# Mutating a minibinder against ClpS

The target was the ATP-dependent Clp protease adaptor ClpS from Bacteroidota.

Target sequence: MFIDQKTEGEVREEVISTTKDIKDLILFNDDVHTFDFVIKSLMRICSHSAEQAEQSAYIVHNNGKCTVKHGEVSKIKPMCKALTDQGLTAEVK

Starting binder: MSLEEEKEIAEEMLRIAWRIVLKGMKILKEMAKNGKNAKIAKKMAKELLKVHTKIAEELIKIIDQ

Folding the sequences together gives this model.
Amino acid sequence: MFIDQKTEGEVREEVISTTKDIKDLILFNDDVHTFDFVIKSLMRICSHSAEQAEQSAYIVHNNGKCTVKHGEVSKIKPMCKALTDQGLTAEVK
Amino acid sequence: MSLEEEKEIAEEMLRIAWRIVLKGMKILKEMAKNGKNAKIAKKMAKELLKVHTKIAEELIKIIDQ
Repeated sequence: MFIDQKTEGEVREEVISTTKDIKDLILFNDDVHTFDFVIKSLMRICSHSAEQAEQSAYIVHNNGKCTVKHGEVSKIKPMCKALTDQGLTAEVK
Repeated sequence: MSLEEEKEIAEEMLRIAWRIVLKGMKILKEMAKNGKNAKIAKKMAKELLKVHTKIAEELIKIIDQ
């Protein structure tokens, strides 16, 4: 076993320095949920104002999808799970 | 300008842009009732929302910093 400890340290530092991973949370249209349900879910889970949630729901309904949050994957992933737990279709991209 | 000020401005811009879309869609809905202009009105409504969607996506990046 002749692995250099500096190599191990450099990998750890590289991982730390590159852990900021910026992603988009995308909500997709479905035929199951009402506008009101989508609006309230976005306000609760994504911290949208009522106006932002309303326009996001409108965009999803008419365009098929909408980016509803942008940020670090560590914050976006829990929001995505919360949306999918409500039966909505969402992805992190 | 501070980060908080930029976020506040972007939120206000998003609010204004959405209100323009709402008013525009009302006008285009009335035009769509006129058979001669209905096809053009439907196309304009799609393009209005498409442009707004691009603007909203960029503003969200500022808001969510």

All structures and changes in binding were predicted by computation, and none was confirmed experimentally.

## The second helix near target Y58, I59 and N63

The first design carried L49Y/A56L/K61M. Binder L49 had rested against target Y58, N62 and N63, while A56 grazed target Q55 and K61 lay against target H70. The predicted effect on ClpS binding was strongly unfavorable. No reliable bound structure emerged, so the three mutations could not be told apart. The starting binder remained the current lead.

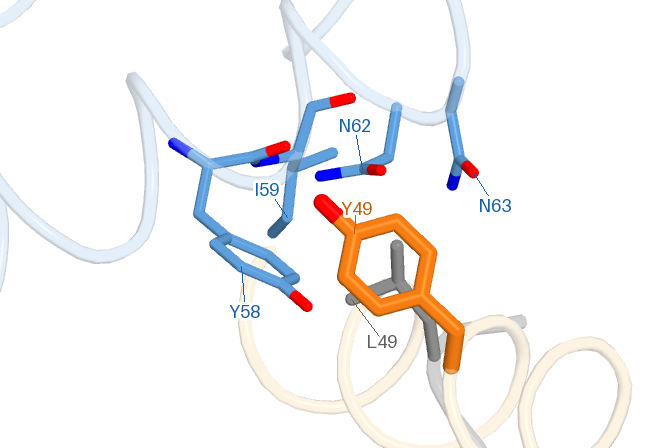
L49Y overlaid on the earlier pose, with the old side chain gray, the new one orange, and target Y58, I59, N62 and N63 blue. Each close-up shows one of several predicted models, with close polar atoms joined by dashes; the text follows the consensus of the predictions, so the two can differ.

T53F replaced a threonine that hydrogen-bonded to target N63. In short, binding was likely much worse, and the mutation was dropped. The binder could not be placed with confidence, perhaps because a rigid phenyl ring needed more room than this position offered.

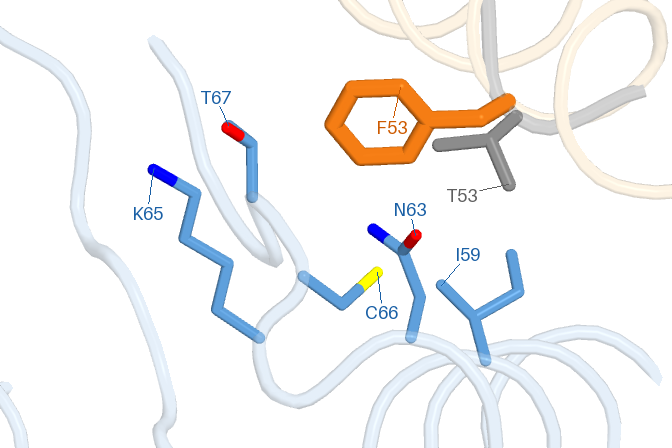
T53F beside target I59, N63, K65, C66 and T67.

L49N put an amide where leucine had met target Y58, N62 and N63. It was expected to weaken binding greatly and was discarded. No convincing complex formed. Asparagine is close to leucine in size but polar and less suited to a helix, so either property may have mattered.

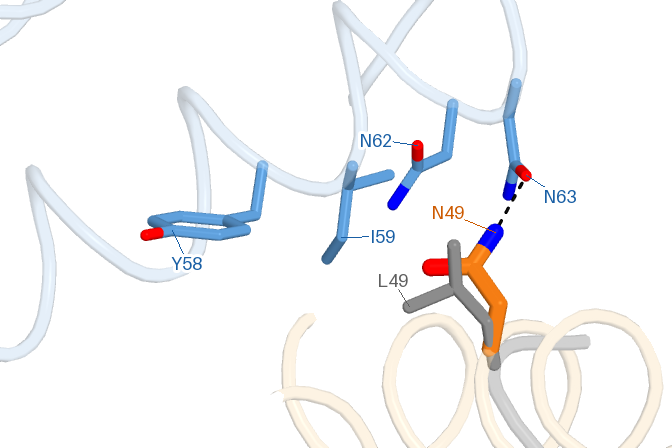
L49N beside target Y58, I59, N62 and N63.

T53V exchanged threonine's hydroxyl for a methyl group, at the residue hydrogen-bonded to target N63. Predicted binding was greatly enhanced, and this design became the current lead. V53 settled against target I59, although binder L49 lost touch with N63. A compact hydrophobic contact was apparently worth more than the hydrogen bond, whose partners must first give up bonds to water.

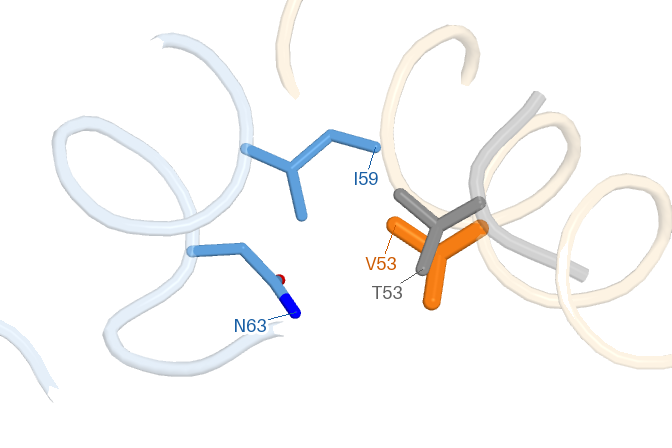
T53V beside target I59 and N63.

## Around target Q55, Y58 and H70

H52F replaced the binder histidine that hydrogen-bonded to target Q55. The prediction was strongly unfavorable, and H52 stayed. With no trustworthy pose, the cause was uncertain, though this lead may have depended on that hydrogen bond to hold its position.

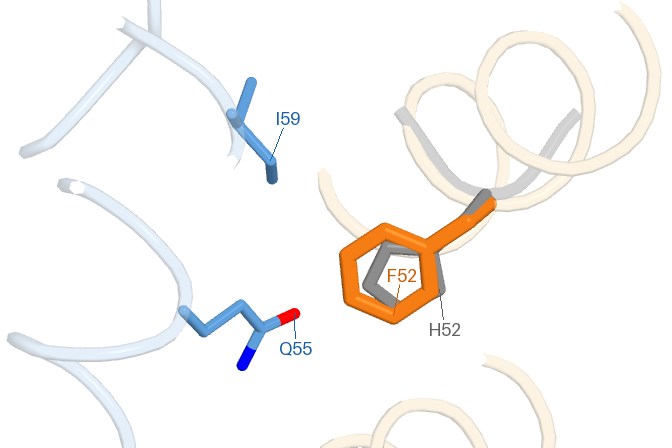
H52F overlaid on the earlier pose, with target Q55 and I59.

K61G removed the side chain lying against target H70. The likely result was much worse binding, so K61 was retained. Glycine hardly reached H70, and its flexible backbone may also have loosened the end of the second helix.

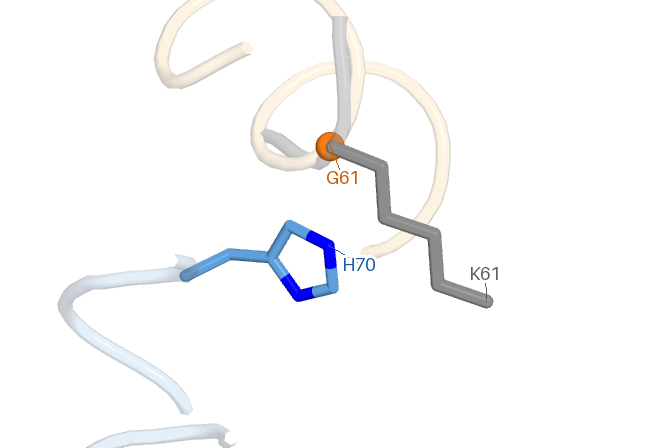
K61G beside target H70.

W18Q, in the first helix, replaced a tryptophan that leaned on target Q55 and Y58. It was predicted to weaken binding sharply and was not kept. Q18 touched only Q55, and the salt bridge from binder R19 to target E51 disappeared. Binder L22, H52 and V53 gained contacts with target Y58, I59 and N63, respectively, but these apparently could not replace the broad indole surface.

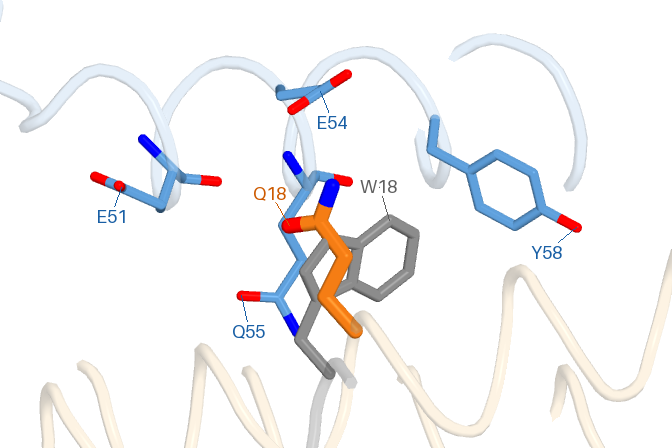
W18Q beside target E51, E54, Q55 and Y58.

W18N/E57R/K61S changed that same tryptophan, a glutamate that just brushed target T67, and the lysine against target H70. Computed binding was greatly diminished, leaving the current lead in place. No dependable pose was found. Shortening both W18 and K61 echoed the preceding losses, while the effect of E57R could not be separated.

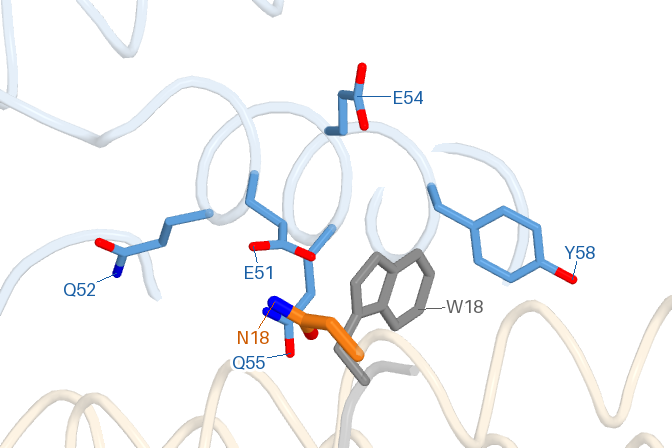
W18N overlaid on the earlier pose, with target E51, Q52, E54, Q55 and Y58.

L49H replaced a leucine that now touched target Y58 and N62. The modelled effect was strongly unfavorable, and L49 stayed. The bound arrangement was again uncertain. Together with L49N, this suggested that the position tolerated polar side chains poorly.

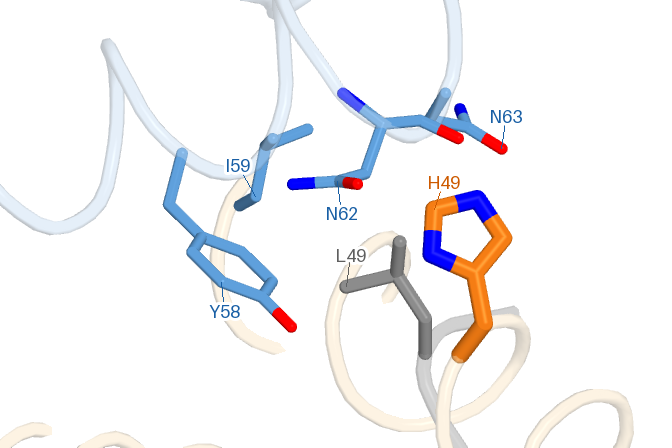
L49H overlaid on the earlier pose, with target Y58, I59, N62 and N63.

## The target helix from Q52 to I59

A56F enlarged a second-helix alanine that had only grazed target Q55. In short, binding was likely better, and the current lead became T53V/A56F. The ring reached target Q52, Q55, S56, I59 and C66, probably filling space that alanine had left empty between the target's helix and strand.

Elsewhere, binder L14 gained a backbone hydrogen bond with target Q55, and W18 gained packing and a hydrogen bond with target E54. Binder R19 lost its salt bridge to target E51, while L49 and D64 lost their packing against target Y58 and H70, respectively.

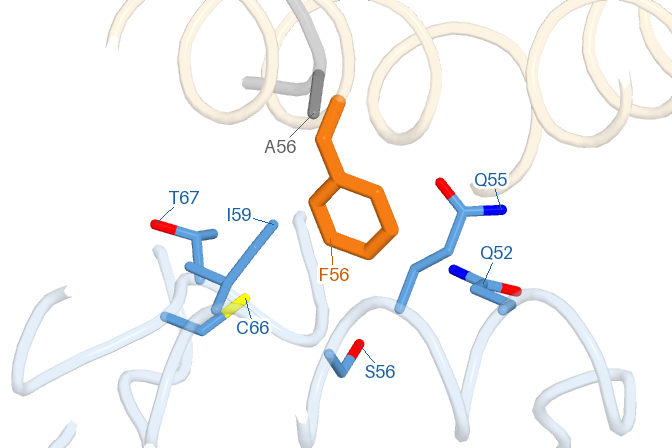
A56F among target Q52, Q55, S56, I59, C66 and T67.

L14Q/V21F/H52F changed both helices. Binder L14 had touched target Q52 and Q55, with a backbone hydrogen bond to the latter, and V21 had touched target Y58. Binder H52 had hydrogen-bonded to Q55 and lain against target Q55 and I59. The predicted effect was favorable, and all three mutations joined the current lead.

Q14 hydrogen-bonded to target Q52, F21 met Y58, and F52 rested on Q55 and I59. Binder E57 gained packing and hydrogen bonds with target T67, while I60 lost contact with T67 and W18 lost its hydrogen bond to E54. H52F had fared badly alone, so its effect probably depended on its surroundings, perhaps on F56 one helical turn away. Its companions might also have offset a cost, and no single mutation could be credited.

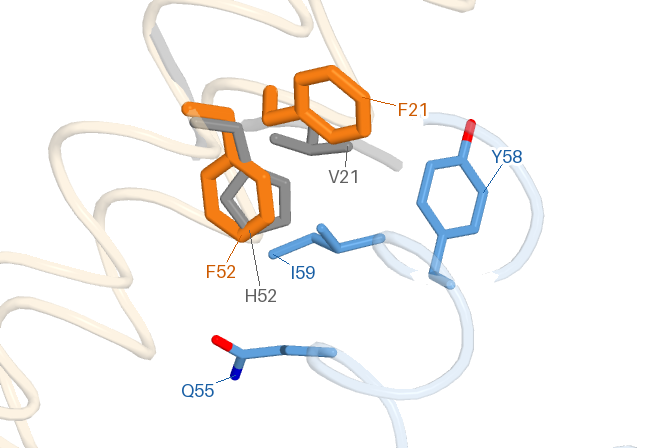
H52F and V21F beside target Q55, Y58 and I59.

F21Y added a hydroxyl to the ring touching target Y58. Predicted binding was roughly preserved, and the current lead kept F21. Y21 maintained the contact and added a hydrogen bond to Y58, which may only have repaid the cost of displacing water.

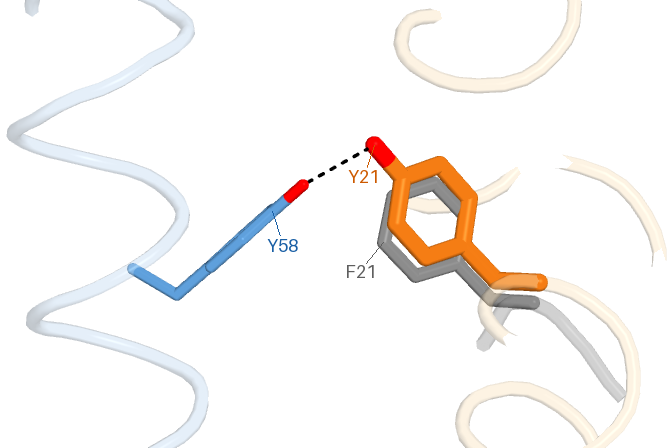
F21Y beside target Y58.

R15L/L49W/F52A altered an arginine that touched and formed a salt bridge with target E51, a leucine against target N62 and N63, and a phenylalanine against target Q55 and I59. The prediction was strongly unfavorable, and the design was set aside.

L15 still touched E51 but could not pair with its charge, and A52 made no consistent contact. W49 spread over target Y58, I59, N62 and N63 and hydrogen-bonded to N63. Binder V53 lost N63, while W18 gained I59. The missing salt bridge and ring may have outweighed the gains, though tryptophan's bulk could also have contributed.

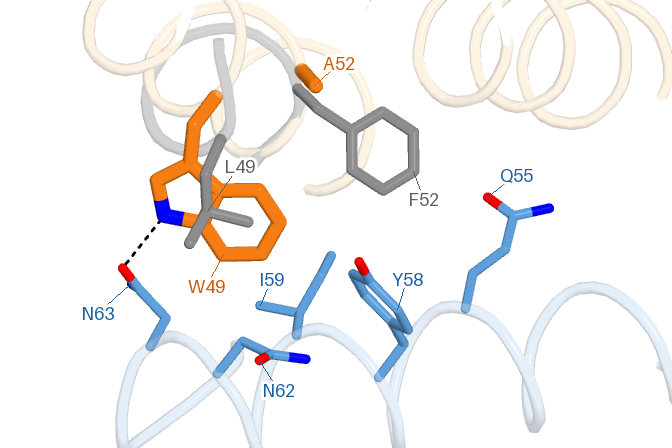
L49W and F52A beside target Q55, Y58, I59, N62 and N63.

## The target strand and the adjoining helix end

W18H/K61Q/D64H replaced the tryptophan against target E54, Q55 and Y58 and the lysine against target H70. It also changed an aspartate that touched target K69 and H70, forming a salt bridge with the former and a hydrogen bond to the latter's backbone. Binding was likely much worse, and none of these mutations was kept.

H18 touched only Q55, while Q61 still met H70. H64 retained both neighbors and hydrogen-bonded to K69, but the salt bridge and backbone bond were gone. The smaller ring at 18 and the lost charge at 64 were both plausible causes.

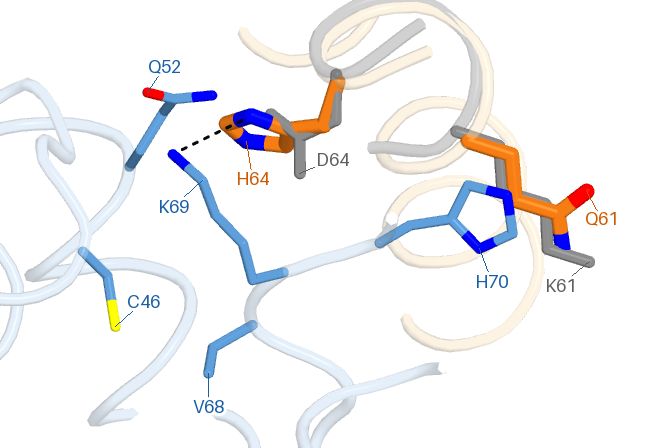
D64H and K61Q with target C46, Q52, V68, K69 and H70.

L49F placed a nonpolar ring where leucine touched target N62 and N63. It was expected to leave binding about unchanged, so L49 stayed. F49 kept those contacts and reached target Y58 and I59, while binder V53 lost N63. The position seemed to accept a larger hydrophobic group without rewarding it.

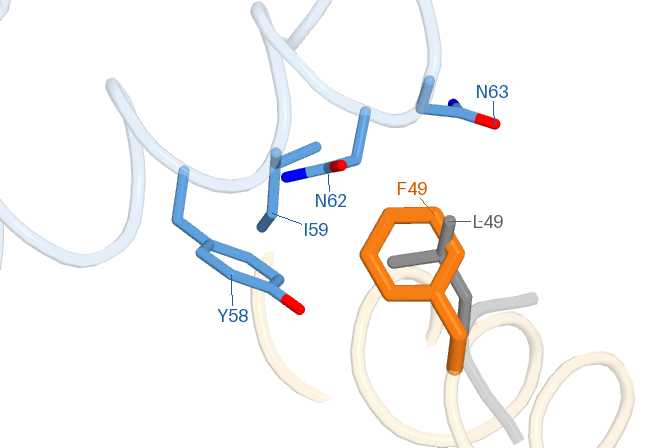
L49F beside target Y58, I59, N62 and N63.

E57I replaced the glutamate that lay against target T67 and hydrogen-bonded to its side chain and backbone. Modelled binding was essentially preserved, and the current lead kept E57. I57 still touched T67, suggesting that the hydrogen bonds added little or that nonpolar packing made up for them.

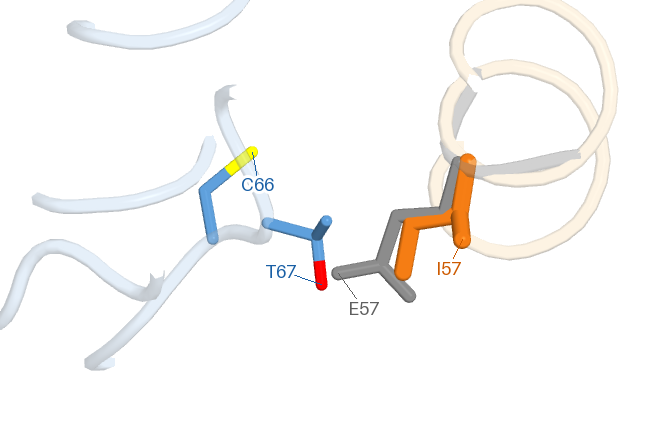
E57I beside target C66 and T67.

V53I/F56H/I63S changed the second helix. Binder V53 had touched target I59 and N63, F56 had nestled among target Q55, S56, I59 and C66, and binder I63 had scarcely reached target Q52. The computed effect was strongly unfavorable, and the design was dropped.

I53 kept valine's partners and S63 remained marginal, but H56 touched only I59. Binder L49 lost target N63, and E57 lost its hydrogen bonds to T67. The smaller, more polar ring at 56 was a likely contributor, although it was not tested alone.

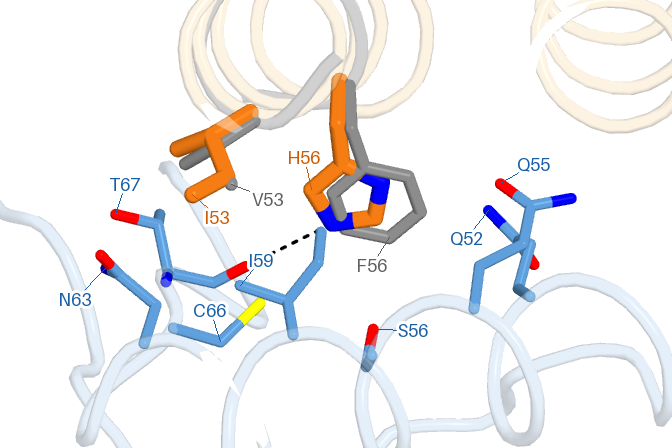
F56H and V53I among target Q52, Q55, S56, I59, N63, C66 and T67.

L49T shortened the side chain against target N62 and N63. In short, binding was likely worse, and L49 was retained. T49 held no stable contact with the target, consistent with a need for reach and nonpolar surface here.

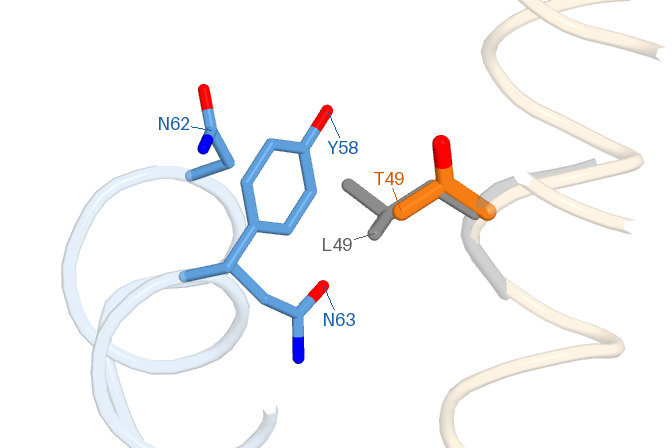
L49T beside target Y58, N62 and N63.

## The whole interface

The best design was L14Q/V21F/H52F/T53V/A56F. It was predicted to bind far better than the starting binder, with a confidently modelled interface.

Final binder: MSLEEEKEIAEEMQRIAWRIFLKGMKILKEMAKNGKNAKIAKKMAKELLKVFVKIFEELIKIIDQ

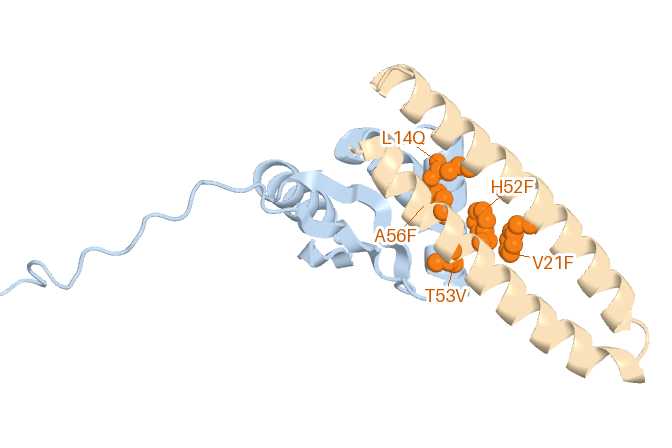
The final complex, with ClpS pale blue, the binder pale orange, and side chains that differ from the start as orange spheres.

The predictions favored a hydrophobic face on the binder's second helix, centered on target I59. The clearest gains came from a compact valine at 53 and a phenylalanine at 56 reaching target S56 and C66. Leucine or phenylalanine suited position 49, beside target N62 and N63. Phenylalanine at 52 was accepted in the company of Q14, F21 and F56, but not in the earlier lead that lacked them.

Around this center, the predictions favored W18 against target Q55 and Y58, and K61 against target H70. The best design also paired binder R15 with target E51 and D64 with target K69, although neither mutation removing those charges was tested alone. Position 21 took phenylalanine or tyrosine, and position 57 took glutamate or isoleucine, with no clear benefit from extra hydrogen bonds.

The predictions argued against polar residues at 49, a bulky ring at 53, smaller polar replacements for W18 and glycine at 61. More tentatively, because they came only with other mutations, alanine at 52 and histidine at 56 were also choices to avoid.